Designing a minibinder against the flagellar protein FlgN

The target is FlgN, a flagellar protein from Ignavibacteria, or possibly one domain of it. Its binding site runs along several helices and mixes hydrophobic patches with charged side chains.

Target sequence: MEVNELKQSLIEQKANLQFFLETLIKQRRAIIENNVQLLEESVAAEERLLSRIHNLEQSSKEAIKTLVRTYGLKVQNYSLSMLLKAAAAKSEIKLDDLLELKENIQILVNEISRANEHNRILVNHARSFVRETINALVNDKNAPLLDRKF

Starting binder: DDDDDDDDDDDDDDDDDDDDDDDDIVERLRKWLKVLNGEYQQFFKLTEQLEEVVNKKKKRKKDDDDGDVEKVVSIIKYALSVIFAFII

Co-folded model of the target and the binder:
Amino acid sequence: MEVNELKQSLIEQKANLQFFLETLIKQRRAIIENNVQLLEESVAAEERLLSRIHNLEQSSKEAIKTLVRTYGLKVQNYSLSMLLKAAAAKSEIKLDDLLELKENIQILVNEISRANEHNRILVNHARSFVRETINALVNDKNAPLLDRKF
Amino acid sequence: DDDDDDDDDDDDDDDDDDDDDDDDIVERLRKWLKVLNGEYQQFFKLTEQLEEVVNKKKKRKKDDDDGDVEKVVSIIKYALSVIFAFII
């Protein structure tokens, strides 16, 4: 049934988002280790996961359209949020599992946002450090990183 | 070098007015990855510039400069690992 199809699509989406988060953590390690091959592998994995996530979003949207039609719901768009909001007004529709999956997916997206920001902070500090090192070497001034203090 | 680290920060204002955040996950992830991976590419470009600077010093010496070049590279790698550990 269409509710079960939507549920299965959301379960797969949750799993793909978990893999995406894990890929961001591996990408962080690639930066720390200066491992270009590991970085390229993580970028390729991210692109494959984005394609899978896109296909699951389309499948979920089609299932949502069918549910809106079947239950005669009035929605502004075919989002899971609008489906659940409209369905809550009709007590005969059982959506507890879908609400839990929506909340879990939101948590994962937030974790991905934080992991992405952590990676950006690391990259930008590394860029600043390398740029300052280049400037010190070119200017042949005091090179504090070449000092014995480290 | 005041203005070179804000290249794509204007793309990070997606927390303004999105009532349907759960529908555009791919678009949000793609936007975030574009910024992050662009910053990675800039970082690797800078490391290539560092290698060029170090190689120029190596050519000017010509004598036993293999040890000096490797020492500078090792110091930079160590400092990067300390910076990453400190931020985590």

This 88-residue minibinder meets FlgN through its second and third helices. Each round makes substitutions in the template, the best design so far. All structures and binding outcomes are computed predictions, and none has been tested experimentally.

Problem: Would the D9N, R30I variant bind less well than the starting template?

Solution: Yes, it is predicted to bind less well. Binder position 9 makes no lasting contact either way. On the second helix, I30 rests against target L50, which arginine only grazed, but hydrogen bonds to target E57, L80 and S81 disappear, perhaps outweighing that gain.

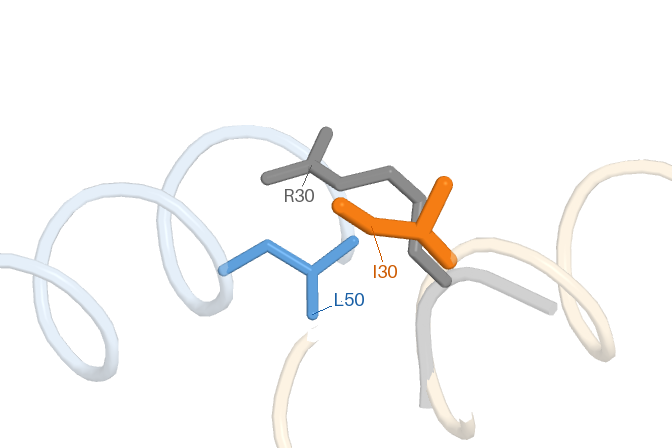
R30I beside target L50, with the old side chain gray, the new one orange and target residues blue. Each close-up shows one of several predicted models, with close polar atoms joined by dashes; the description keeps to bonds found in a majority of the models.

Problem: If you tried I83L and F84Y on the third helix, what would you anticipate?

Solution: Essentially no change in predicted binding. Binder position 83 trades target F129 for L122, while 84 trades target I31 for R28. The exchanges may roughly cancel, and the template stays.

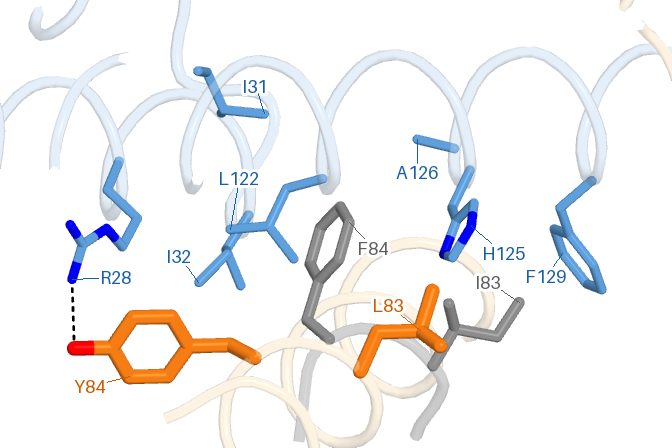
I83L and F84Y among target R28, I31, I32, L122, H125 and F129.

Problem: Do D17E and F84L compromise binding?

Solution: No, they are predicted to strengthen it, and both enter the template. Binder L84 keeps phenylalanine's contacts with target I31, I32 and L122 and adds A126. Binder S81 and K57 gain hydrogen bonds to the target backbone. Loop position 17 has no steady partner, so a better fit for leucine is the likelier explanation, though it is not isolated.

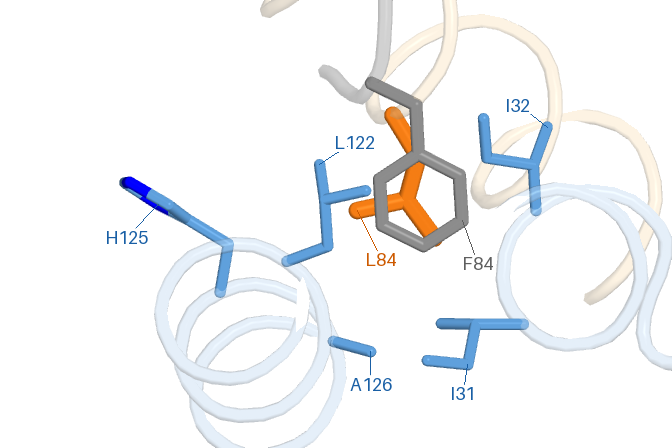
F84L among target I31, I32, L122, H125 and A126.

Problem: What is the verdict on I83F with A85E: tighter, looser or the same?

Solution: Tighter, by prediction, and both are carried forward. Binder F83 lies against target F129, as isoleucine did. Where alanine only brushed target I32, E85 forms a salt bridge with target R29. That charge pairing plausibly helps, although the aromatic ring may contribute too.

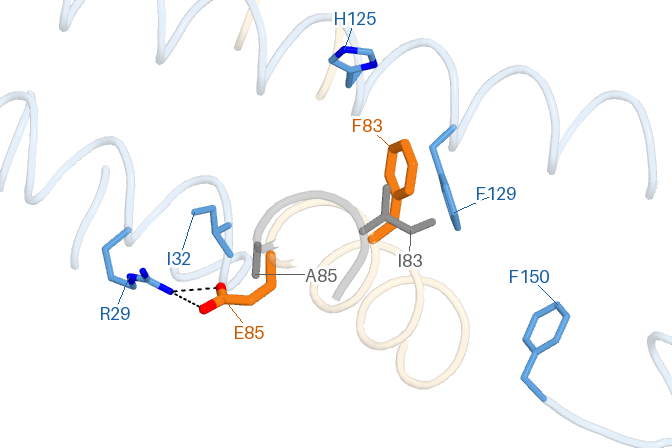
I83F and A85E near target R29, I32, H125 and F129.

Problem: Does the K61S, I88F variant outperform the template?

Solution: No, they are predicted to bind alike. At the binder's tip, F88 extends a contact with target I32 to R28, H118 and L122, while position 61 stays out of the interface. The extra packing, accompanied by losses elsewhere, brings no net gain.

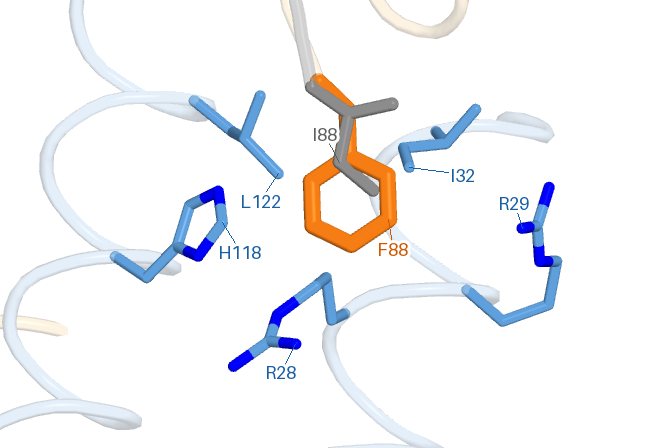
I88F near target R28, I32, H118 and L122.

Problem: Would L33E, L36I and S81I make the template bind less well?

Solution: Yes, predicted binding is far worse. Binder L33 sat against target F20 and E46, whereas glutamate puts a negative charge beside target E46 and E47, making repulsion a likely cause. Binder I36 also shifts from target N116 to V123, and I81 replaces a hydrogen bond to target I32 with packing, so the blame may be shared.

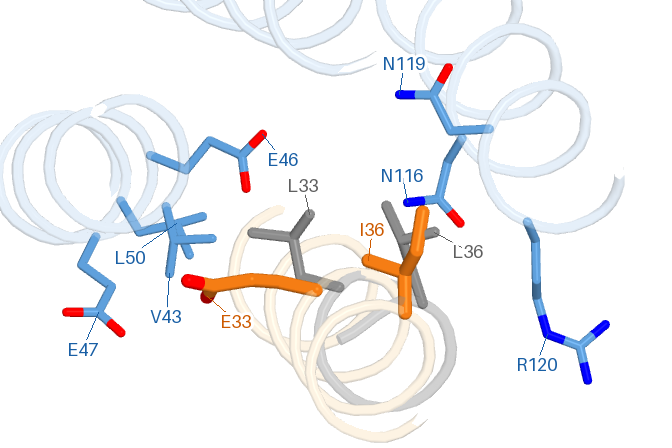
L33E and L36I near target E46, E47, N116, N119 and R120.

Problem: What would you expect from L36I paired with S81N?

Solution: A decline in predicted binding. Binder N81 preserves the hydrogen bond to the backbone of target I32, but I36 loses target N116, and backbone hydrogen bonds to target E57 vanish. Isoleucine branches closer to the main chain than leucine does, which may unsettle the second helix's fit.

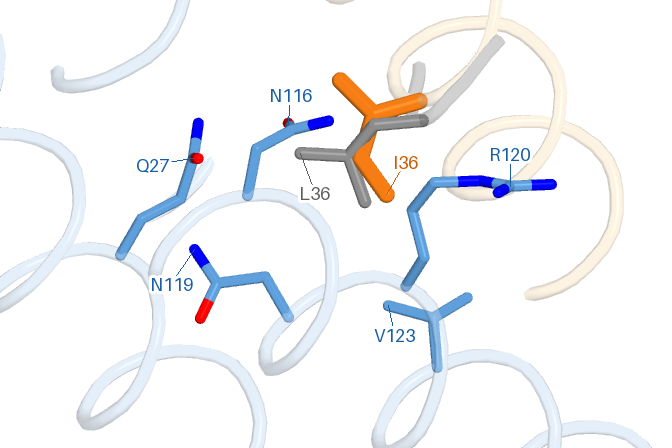
L36I among target N116, N119, R120 and V123.

Problem: Is binding compromised by L84I and E85Q?

Solution: Yes, according to the prediction. Of leucine's four target partners, binder I84 retains only I32, and neutral Q85 gives up the salt bridge to target R29. Either shape or charge could account for the decline.

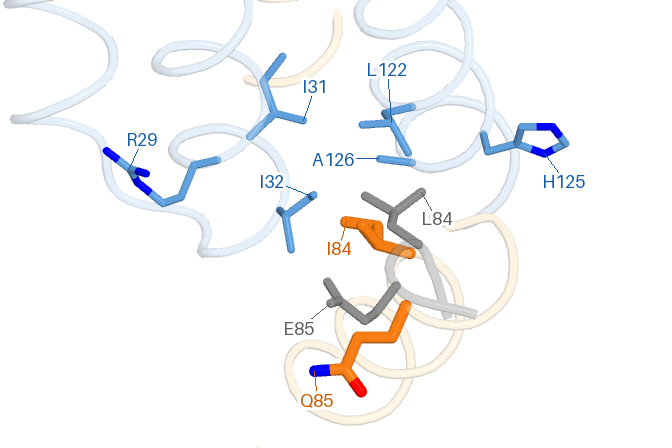
L84I and E85Q near target R29, I31, I32, L122 and A126.

Problem: Do D23E and K57E give tighter, looser or unchanged binding?

Solution: About the same, as modelled. Binder position 23 lets go of target S79, and position 57 loses its hydrogen bond to the backbone of target L137. These contacts, toward opposite ends of the second helix, appear dispensable.

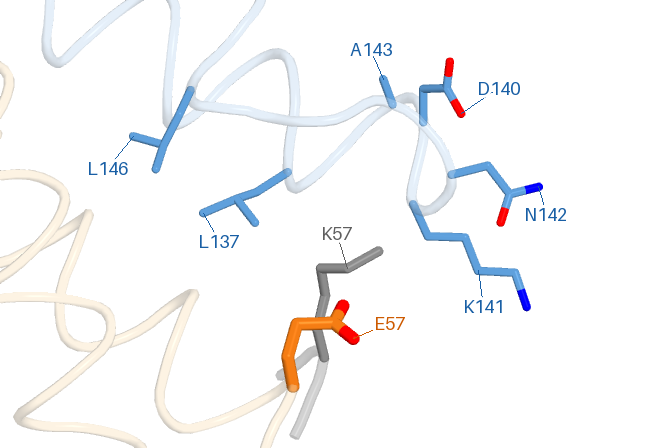
K57E near target L137, D140 and L146.

Problem: Does the R30K, Y40V variant beat the template at binding?

Solution: No, their predicted performance is similar. Binder K30 settles against target L50. The smaller V40 keeps tyrosine's contacts with target I31 and L39 and adds V123, suggesting that this hydrophobic patch does not require a ring.

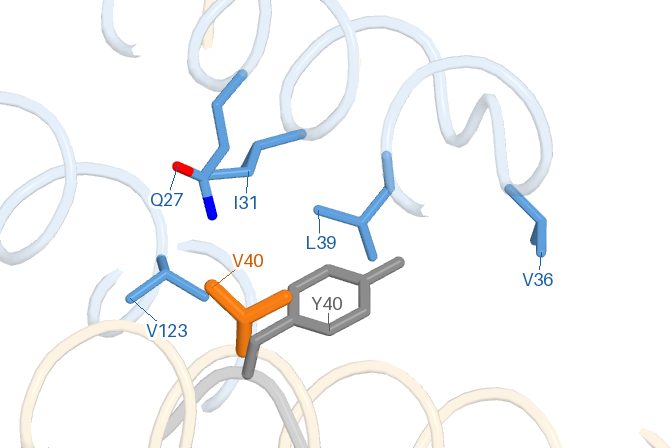
Y40V among target I31, L39 and V123.

Problem: Would a design carrying D24N and K77R bind less well than the template?

Solution: No, it is expected to bind about as well. Binder N24 gains a backbone hydrogen bond to target E57, while position 77 loses one to target N34, possibly an even trade.

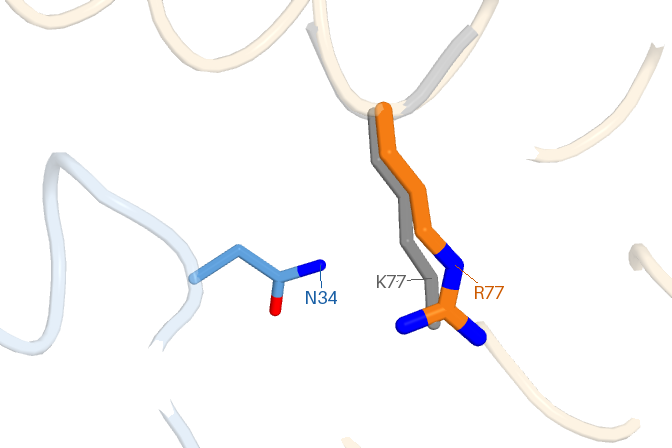
K77R beside target N34.

Problem: If you tried D19P, W32L and K57E together, what would happen?

Solution: Essentially no change in computed binding. Binder L32 keeps target S113 and gains a backbone hydrogen bond to N116, but loses tryptophan's reach to V109 and I112. Binder position 19 sheds only glancing contacts, and 57 moves from target L137 to L146. The contacts do not clearly explain why losing so large a ring is tolerated.

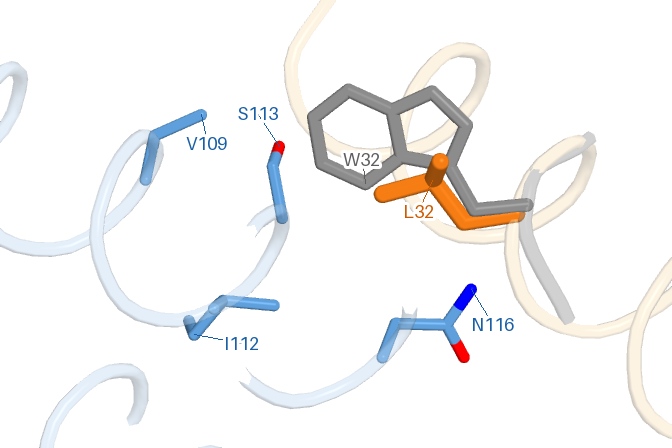
W32L near target V109, I112, S113 and N116.

Problem: Do E17I and E85G weaken binding?

Solution: Yes, predicted binding suffers. Binder position 17 still has no stable partner, while G85 removes the salt bridge to target R29. That loss is the likely cause, and glycine's flexibility may also destabilize the helix.

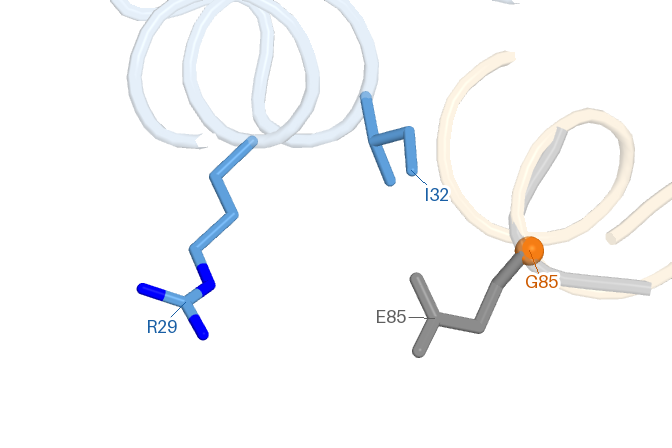
E85G near target R29 and I32.

Problem: What is your verdict on Y40N, K77E and E85D: tighter, looser or the same?

Solution: Far looser, in the prediction. Binder N40 still touches target I31 and L39, but offers a polar amide to hydrophobic partners. Binder E77 loses the backbone hydrogen bond to target N34. D85 keeps its charge yet misses target R29, perhaps because aspartate is one carbon shorter. All three could contribute.

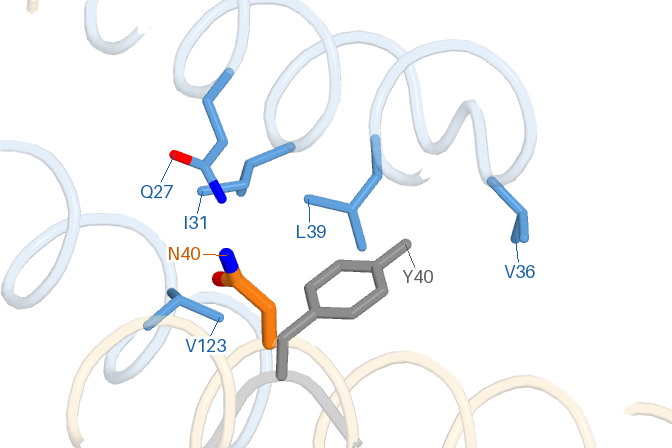
Y40N among target I31, L39 and V123.

Problem: Does the L33H, T47I, I88N variant outperform the template?

Solution: Yes, it is predicted to bind better, and all three substitutions are kept. Binder H33 hydrogen bonds to target E46 and nestles against V43, E47 and L50, apparently suiting the acidic patch in a way glutamate did not. Binder I47 firms up a marginal contact with target V130, and N88 adds a hydrogen bond to target H118 while retaining I32. No single change can claim the gain.

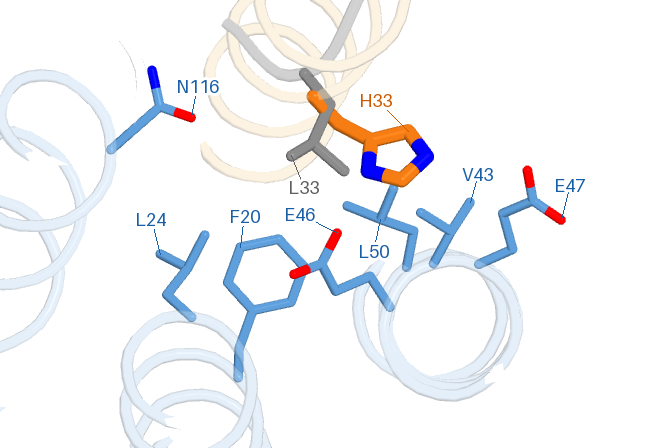
L33H among target F20, V43, E46, E47 and L50.

Problem: Would V26A and L46E make this template bind less well?

Solution: No, predicted binding is about equal, so the template stands. Binder A26 loses packing with target L50 and E57 but picks up I53. Binder E46 forms salt bridges with target R127 and R131, while positions 46 and 47 both lose target V130. The new charge pairs may merely offset lost hydrophobic contact.

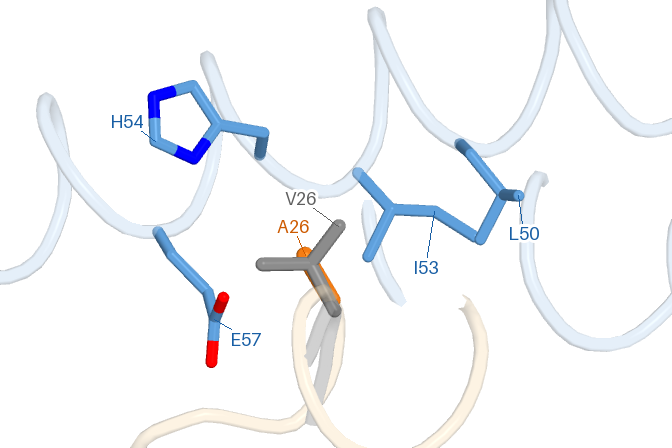
V26A near target L50, I53, H54 and E57.

The best design comes from round 15 and is predicted to bind far better than the start. It carries D17E, L33H, T47I, I83F, F84L, A85E and I88N.

Final sequence: DDDDDDDDDDDDDDDDEDDDDDDDIVERLRKWHKVLNGEYQQFFKLIEQLEEVVNKKKKRKKDDDDGDVEKVVSIIKYALSVFLEFIN

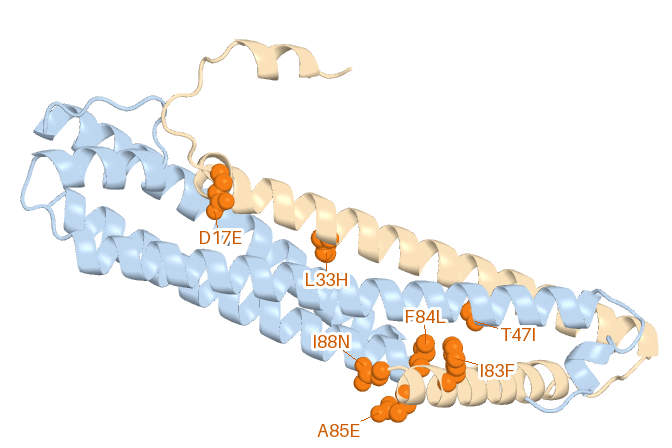
The final complex, with the target pale blue, the binder pale orange and side chains that differ from the start as orange spheres.

What does FlgN want from a binder? Substitutions came in groups, so individual preferences are inferences. On the second helix, the predictions favor histidine at 33 to hydrogen bond with target E46, leucine at 36, tyrosine or valine at 40 against target L39, and isoleucine at 47 against target V130. Unchanged binder L29, F43 and L50 supply further packing, and E39 pairs with target R120.

On the third helix and its tip, they favor phenylalanine at 83 against target F129, leucine at 84 among target I31, I32 and L122, glutamate at 85 to reach target R29, and a hydrogen-bonding asparagine at 88. They argue against an acid at 33, isoleucine at 30, 36 or 84, a small polar residue at 40, and shortening or neutralizing the glutamate at 85.